The target is a STAS domain-containing protein from the Terrabacteria group; domains of this family are best known from sulfate transporters and from regulators of bacterial sigma factors. The binder is a nanobody of 119 residues. Structures and outcomes alike are computed here, and nothing has been measured. Residues are numbered sequentially along each chain.

Target sequence: MNTTVDLSTPGVPVVALDGELDASNYRALIALGQQLYADGARRLVLDMSALSYMASSGIVALHSLALVFGGHEPPDPEAGWQAIHEVSTDVAQGGPVDHLRLVSPGPAVARTLERTGLTGMLPVFESREAALAG
Starting nanobody: QVQLQESGGGLVQAGGSLRLSCAASGSSFIILEMGWYRQAPGKLRELVAAITLFMSTKYADSVKGRFTISRDNAKNTVYLQMNSLKAEDTAVYYCNADAKKEYDEDEYWGQGTQVTVSS

In silico complex, binder last:
């Protein structure tokens, strides 16, 4: 998976995902989000328009990014099975958030977002322009 | 690979309450959605209630306001609190789970637990 970061909008990085989000790369995505937050960003836009697939580890990544941008510590990704359970346990902290905005997920990724209930938690936009407005 | 273990069924008088539980066991999966379906003799299996990983819920119209679904993600367990039970709630209740592994997604069913509501 290739990632690109667009910092054109002050305080709101746009991270574009190209390829498949899975166990080989989800930790790097979380780390990128942590770096952006440490650098002062308080809202993240994920452009998923070129994301062809999202594995179960991608669900962990999205939840962890929502926690990071909400000012919380993400679960330890090195725990393996325990990291999966920690994602499940932290869901009770969930509610609608505005700190992580998703853009243009394709049909397969959109289905995963709906089946997890992430669409009720994270706003999904049709374009970067829409996600950056407001 | 994922196994569902149901409990809490039985015989109860109309107006009474029961709490069903279903625990998912196995390794290397995330449960996306869990829920309960029921089937009465001579009828089709119907959705009763479902809850997603991030706590979105849905209910059949016939049970709204009487049944409450909840989920403990740390235990991979779903609960169905059934209040104000009616004779028409008599059925076999089946736990259902949609489990996702890294590159696989499969649907799993429990063996069913009988709920009988007497008048």
């Amino acid at each position: 998976m290739n990632t690109t970061v667009d910092l054109s909008t002050p305080g709101v990085p746009v991270v574009a995902l190209d390829g498949e989000l899975d166990a080989s790369n989800y930790r790097a995505l979380i780390a990128l989000g942590q770096q952006l937050y440490a650098d002062g960003a308080r809202r993240l836009v994920l452009d998923m328009s070129a994301l062809s697939y999202m594995a179960s580890s991608g669900i962990v990544a999205l939840h962890s990014l929502a926690l990071v941008f909400g000012g919380h510590e993400p679960p330890d990704p090195e725990a393996g099975w325990q990291a999966i359970h920690e994602v499940s346990t932290d869901v009770a902290q969930g509610g609608p958030v505005d700190h992580l905005r998703l853009v243009s997920p394709g049909p397969a990724v959109a289905r995963t977002l709906e089946r997890t209930g992430l669409t009720g938690m994270l706003p999904v936009f049709e374009s970067r322009e829409a996600a950056l407005a407001g | 690979q994922v196994q569902l273990q149901e409990s809490g069924g039985g015989l109860v008088q109309a107006g009474g309450s029961l709490r069903l539980s279903c625990a998912a066991s196995g390794s290397s999966f995330i449960i996306l959605e869990m829920g309960w379906y029921r089937q009465a003799p001579g009828k089709l299996r119907e959705l009763v209630a479902a809850i997603t990983l991030f706590m979105s819920t849905k209910y059949a119209d016939s049970v709204k306001g009487r049944f409450t679904i909840s989920r403990d993600n740390a235990k991979n367990t779903v609960y169905l609190q059934m209040n104000s039970l009616k004779a028409e709630d008599t059925a076999v209740y089946y736990c259902n789970a949609d489990a996702k592994k890294e590159y696989d997604e499969d649907e799993y069913w429990g063996q069913g637990t009988q709920v009988t509501v007497s008048s």

The starting design sits on target helices and the loops beside them, using all three CDRs. In CDR1, binder I30 lies against target S56, and L32 against R115 and T116. In CDR2, F54 reaches target I59, H63, T116 and L118, while L53 and F54 both pair backbone to backbone with T116; T52 hydrogen-bonds to that residue's backbone. In CDR3, D98 forms a salt bridge with target R115, K100 and Y103 hydrogen-bond to Y53 and D22 respectively, and E102 hydrogen-bonds to S56, S57 and the backbone of A23. This design is the first baseline.

The first round combines L to M at position 32, F to Y at position 54 and D to G at position 98, changing three of the contacts just described. The triple variant scores far above the baseline and replaces it. M32 keeps its neighbors R115 and T116, and G98 gives up the salt bridge. Y54 now hydrogen-bonds to target H63 and also reaches S88, V91 and M121. A plausible reason is that tyrosine adds a polar group while keeping an aromatic ring, though the three substitutions are not separated.

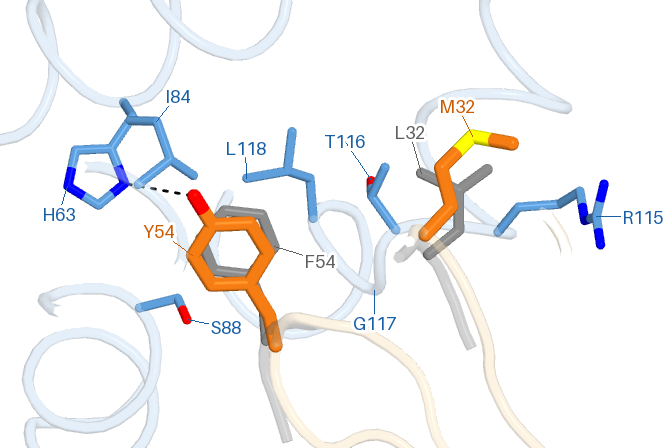
L to M at position 32 and F to Y at position 54, near target H63, S88, R115, T116 and L118; the old side chains are gray, the new ones orange and the target's residues blue. Throughout, dashed lines are the polar contacts of just the one model drawn; the discussion ignores those that don't recur across predictions.

The next round joins I to G at position 30, Y to I at position 103 and E to K at position 105. In the baseline, I30 rests against target S56, I59 and W81, Y103 hydrogen-bonds to E20 and D22, and E105 forms a salt bridge with R111. The predicted loss is large, and the baseline stands. The model finds no placement it can trust, so new contacts cannot be read. Lysine at 105 would put like charges together at R111, which may contribute.

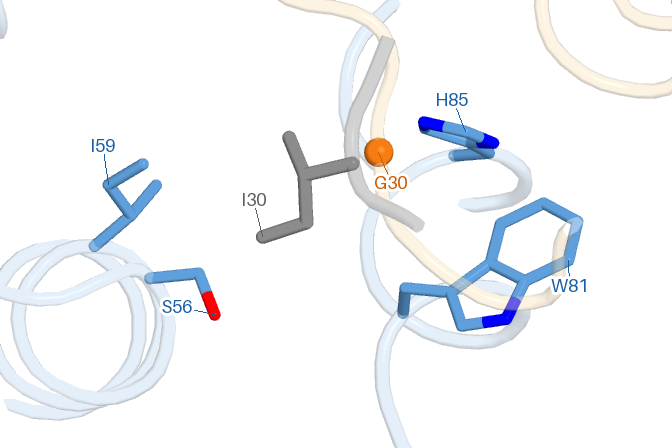
I to G at position 30, with the variant laid onto the earlier design's pose, near target S56, I59, W81 and H85.

A single substitution follows: Y to D at position 54, where the tyrosine hydrogen-bonds to target H63 and lies among S88, V91, L118 and M121. It is predicted to destabilize the complex severely, and Y54 stays. The nanobody adopts a different pose in which D54 has no lasting contact with the target. A short, charged side chain is probably a poor substitute for an aromatic ring beside V91, L118 and M121.

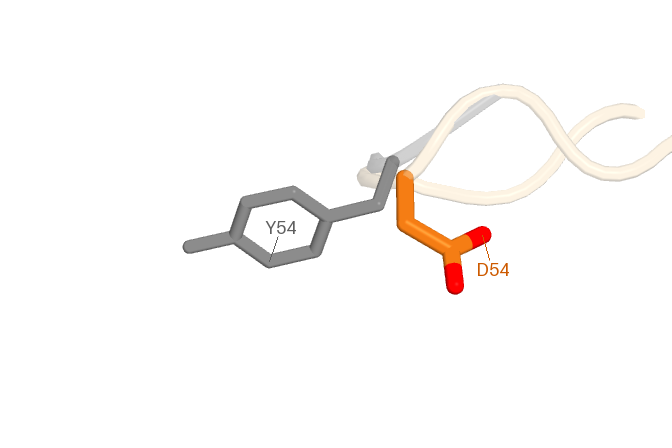
Y to D at position 54, with the old binder laid onto the new pose and no target residue close enough to be drawn.

Two neighbors in CDR3 change together next: E to T at position 102 and Y to P at position 103. E102 hydrogen-bonds to target S56, S57 and the backbone of A23; Y103 does so to E20 and D22. The pair scores far below the baseline and is dropped. No reliable pose emerges. Neither new side chain carries the polar group its predecessor used, a likely handicap, but the two effects cannot be told apart.

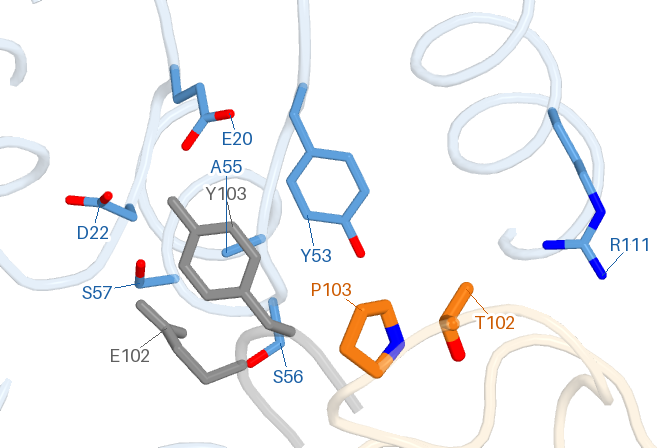
E to T at position 102 and Y to P at position 103, with the variant laid onto the earlier design's pose, near target E20, D22, Y53, S56 and S57.

In CDR1, F becomes Y at position 29, where the phenylalanine only grazes target W81 and H85. This brings a predicted gain, and Y29 joins the baseline. Yet the tyrosine grazes the same two residues just as lightly, so the contacts do not explain the improvement.

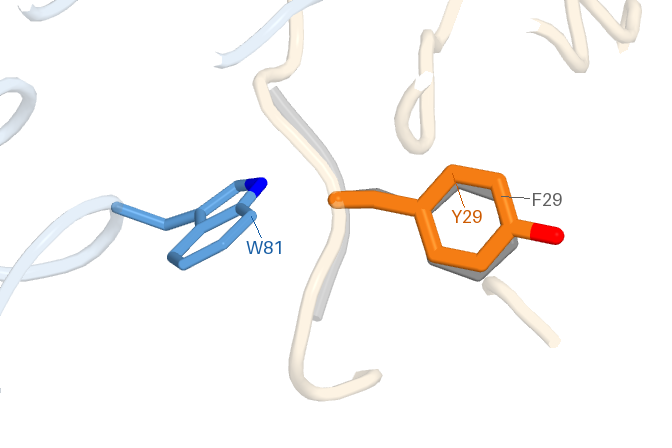
F to Y at position 29, near target W81.

Position 104 in CDR3 then goes from D to Y. The aspartate has no steady contact with the target. Even so, the variant scores far below the baseline, and D104 is kept. Y104 makes no steady contact either, but the pose shifts: binder L53 leaves target H85, and Y54 loses its packing against H63 and S88. The damage thus appears indirect, and its cause is unclear.

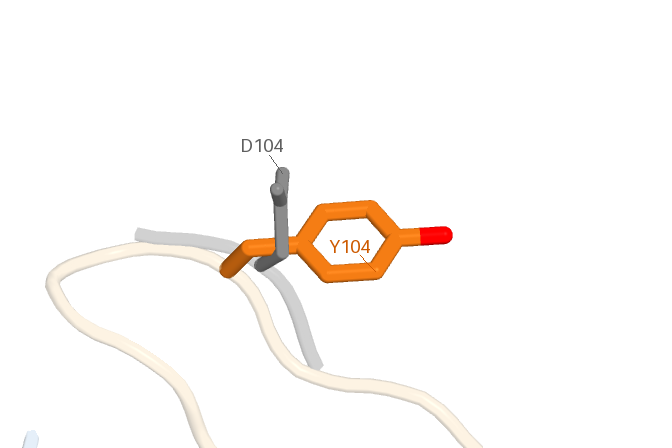
D to Y at position 104, with the old binder laid onto the new pose and no target residue close enough to be drawn.

Another triple follows: Y to K at position 29, L to R at position 53 and Y to D at position 103. Y29 brushes target W81 and H85, L53 lies against H85 and S88, and Y103 hydrogen-bonds to E20 and D22. Together they are predicted to destabilize the complex by a wide margin, and none is retained. In an altered pose, R53 forms a salt bridge with target D39, while K29 and D103 hold no steady contact. Repulsion between D103 and the acidic E20 and D22 may play a part.

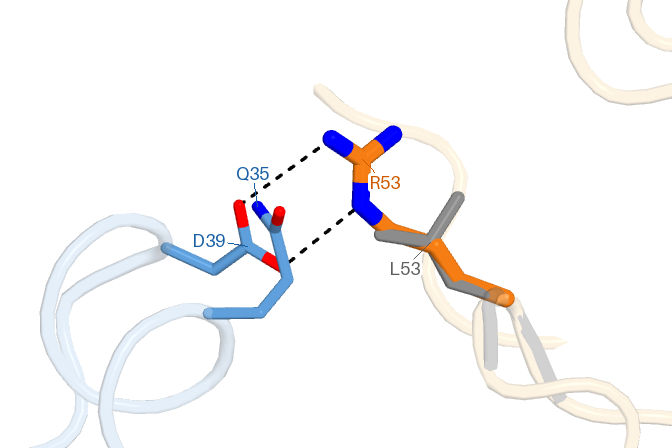
L to R at position 53, with the old binder laid onto the new pose, near target Q35 and D39.

Position 53 is tested alone with L to Y, starting from the same leucine contacts with target H85 and S88 and its backbone pairing with T116. The result is level with the baseline, which keeps L53. Y53 retains the pairing, adds I84 and T116 to its packing and hydrogen-bonds to H85, but binder I30 loses S56 and N76 loses its hydrogen bond to H85. These gains and losses may roughly cancel.

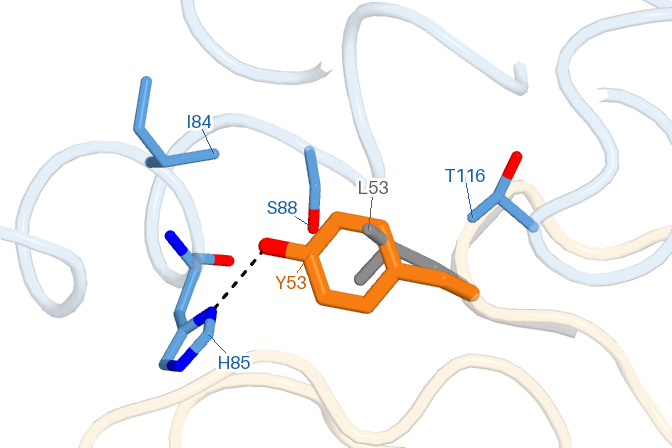
L to Y at position 53, near target I84, H85, S88 and T116.

I to S at position 31 comes next. The isoleucine lies against target H85 and hydrogen-bonds to it through its own backbone. The variant scores far below the baseline, so I31 remains. S31 keeps both contacts; what disappears lies elsewhere, including the salt bridge from binder E33 to target R115 and the backbone pairing of E102 with S56. Serine's smaller, polar side chain perhaps supports the loop less well.

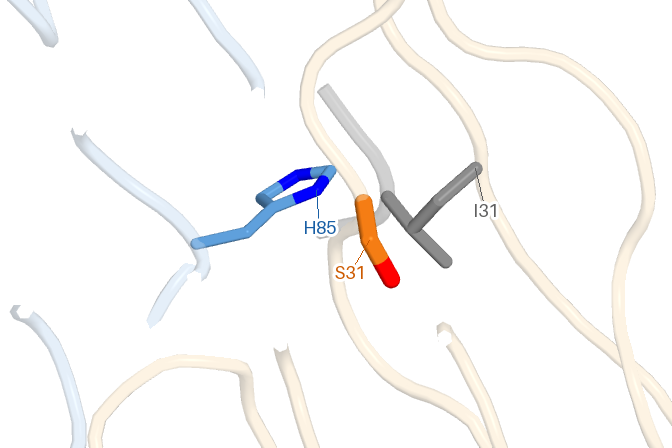
I to S at position 31, near target H85.

The following round puts W in place of T at position 52, where the threonine lies against target R115, T116 and G117. A large predicted loss results, and T52 is kept. W52 touches the same residues and even gains a hydrogen bond to the backbone of E114, but binder L53 loses H85 and E107 its salt bridge with R115. The indole's bulk probably disturbs its surroundings.

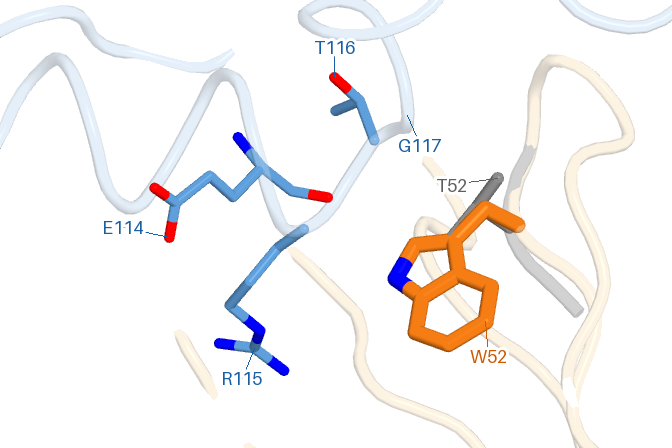
T to W at position 52, near target E114, R115, T116 and G117.

Three substitutions then arrive together: M to F at position 32, E to L at position 33 and Y to T at position 54. M32 rests against target R115 and T116, E33 forms a salt bridge with R115, and Y54 has its hydrogen bond to H63 and its wide packing. The trio falls far below the baseline and is discarded, with no dependable pose to inspect. Leucine cannot replace the charge that E33 offers R115, one possible factor among three.

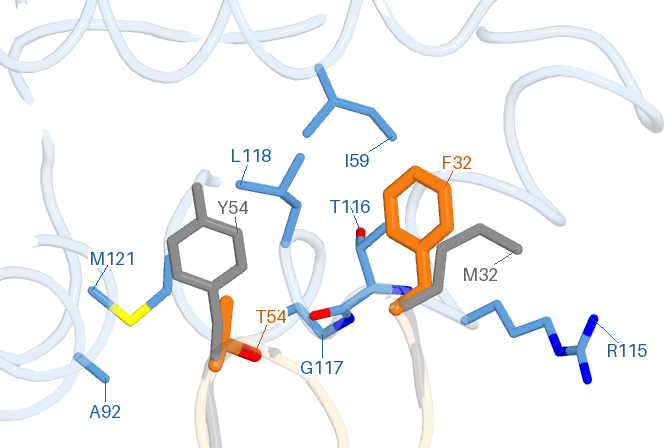
M to F at position 32 and Y to T at position 54, with the variant laid onto the earlier design's pose, near target R115, T116, L118 and M121.

S to L at position 28 is paired with K to A at position 101. S28 hydrogen-bonds to target W81 through its backbone, and K101 merely grazes S56. There is no real change in score, and neither substitution is adopted. L28 only skims W81, while A101 takes up backbone hydrogen bonding with S56, which E102 partly gives up. One contact seems to stand in for another.

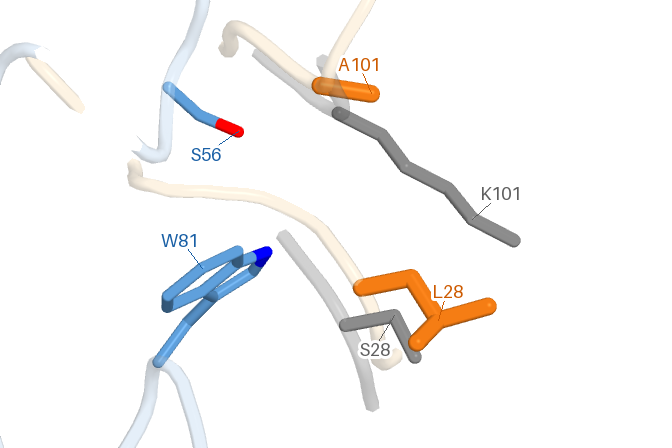
S to L at position 28 and K to A at position 101, near target S56 and W81.

D to Y at position 104 returns, now with E to D at position 107. D104 still lacks a steady target contact; E107 forms a salt bridge with target R115. This pair is predicted to stabilize the complex, and both residues enter the baseline. Y104 again has no steady contact, and D107 keeps the salt bridge. The contacts therefore do not show why Y104 is tolerated here, and E107D has not been tried alone.

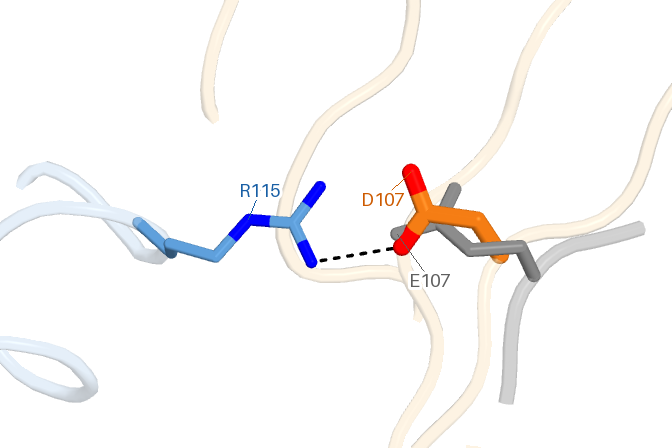
E to D at position 107, near target R115.

Y to F at position 103 removes a single hydroxyl. The tyrosine hydrogen-bonds to target E20 and D22, and its backbone to Y53. The variant scores below the baseline, a plain loss, and Y103 stays. F103 keeps the packing against E20, D22, Y53 and A55 but none of those hydrogen bonds, and binder E102 loses two of its own, to S56 and the backbone of S57. The missing hydroxyl is the likely reason.

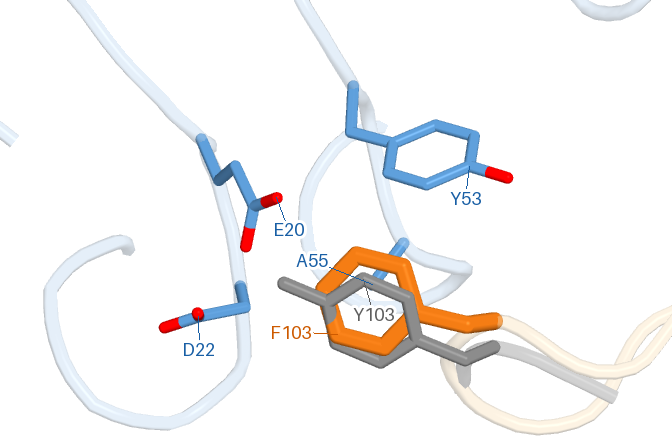
Y to F at position 103, near target E20, D22, Y53 and A55.

The same Y to F at position 103 is next combined with E to D at position 33 and E to K at position 102. E33 bridges to target R115, and E102 hydrogen-bonds to S56, S57 and the backbone of A23. The predicted loss is large, and the baseline is unchanged. No trustworthy pose is found. Since F103 alone costs less, the other two probably add harm, but their shares are unknown.

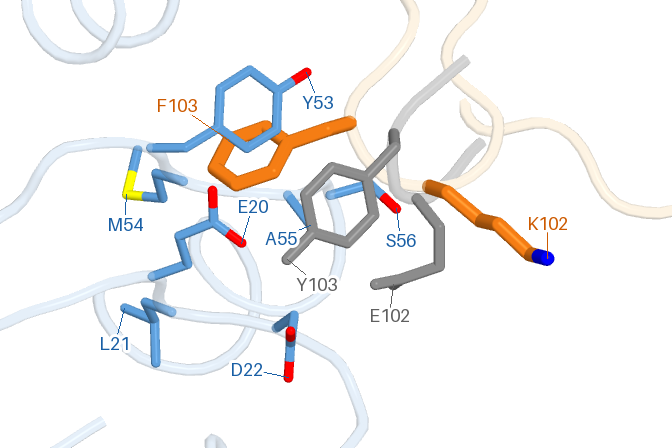
Y to F at position 103 and E to K at position 102, with the variant laid onto the earlier design's pose, near target E20, D22, Y53, A55 and S56.

S to N at position 28, I to E at position 31 and Y to W at position 54 form another triple. S28 grazes target W81, I31 hydrogen-bonds to H85 through its backbone, and Y54 bonds to H63 and lies against L118 and M121. The variant lands far below the baseline and is rejected, again without a pose worth reading. Tryptophan's larger ring may fit poorly where tyrosine sits, though E31 could be equally to blame.

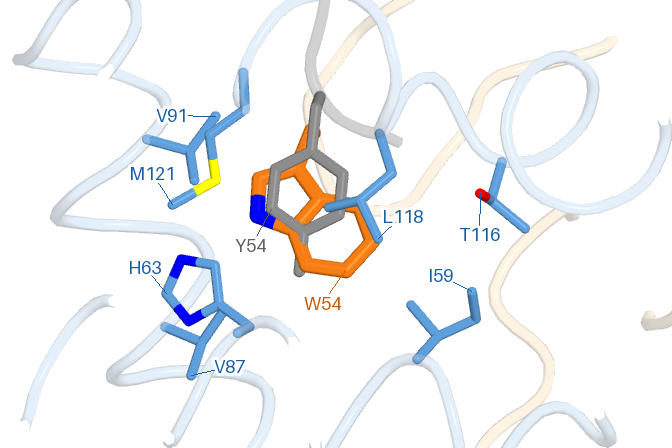
Y to W at position 54, near target I59, H63, V91, L118 and M121.

Finally, S to G at position 28 accompanies Y to R at position 103, replacing the light touch on target W81 and the hydrogen bonds to E20 and D22. The score matches the baseline, which is left as it is. G28 has no steady contact, but R103 forms salt bridges with E20 and D22, even as binder E102 loses hydrogen bonds to S56 and the backbone of S57. Opposite charges plausibly make up for the lost tyrosine.

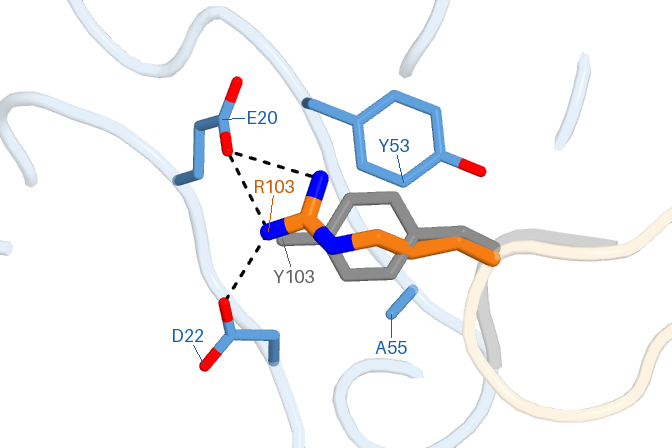
Y to R at position 103, near target E20, D22, Y53 and A55.

The best design overall is therefore the standing baseline, with M32, Y54, G98, Y29, Y104 and D107 replacing the original residues. It is predicted to be far better than the starting design.

Final nanobody: QVQLQESGGGLVQAGGSLRLSCAASGSSYIIMEMGWYRQAPGKLRELVAAITLYMSTKYADSVKGRFTISRDNAKNTVYLQMNSLKAEDTAVYYCNAGAKKEYYEDDYWGQGTQVTVSS

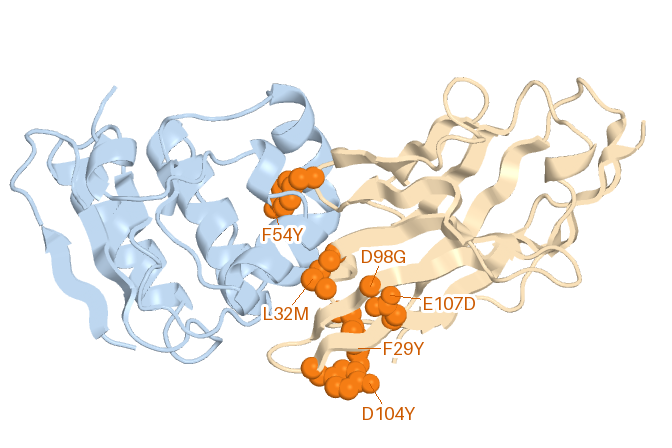
The whole final complex, with the target pale blue, the binder pale orange and the side chains that differ from the start shown as orange spheres.

Taken together, the predictions favor a binder that fills the groove around target H63, S88, L118 and M121 with a tyrosine at position 54. Aspartate fails there alone; threonine and tryptophan appear only in failed combinations. Position 103 wants a side chain that can engage the acidic E20 and D22: tyrosine does so, arginine seems acceptable, and phenylalanine falls short. Beside it, glutamate at 102 suits target S56, S57 and the backbone of A23, though its replacements were never tested alone. Target R115, with R111 nearby, favors acidic partners at 33, 105 and 107, but not everywhere, since the first improvement gives up D98. Position 52 should stay small and position 31 hydrophobic. Position 53 accepts leucine or tyrosine, and position 28 looks permissive. Tyrosine is favored at 29 for reasons the contacts do not reveal, while at 104 its value depends on the rest of the design. Above all, the predictions advise against placing acids near E20 and D22, bulk at position 52, or a small or charged residue at position 54.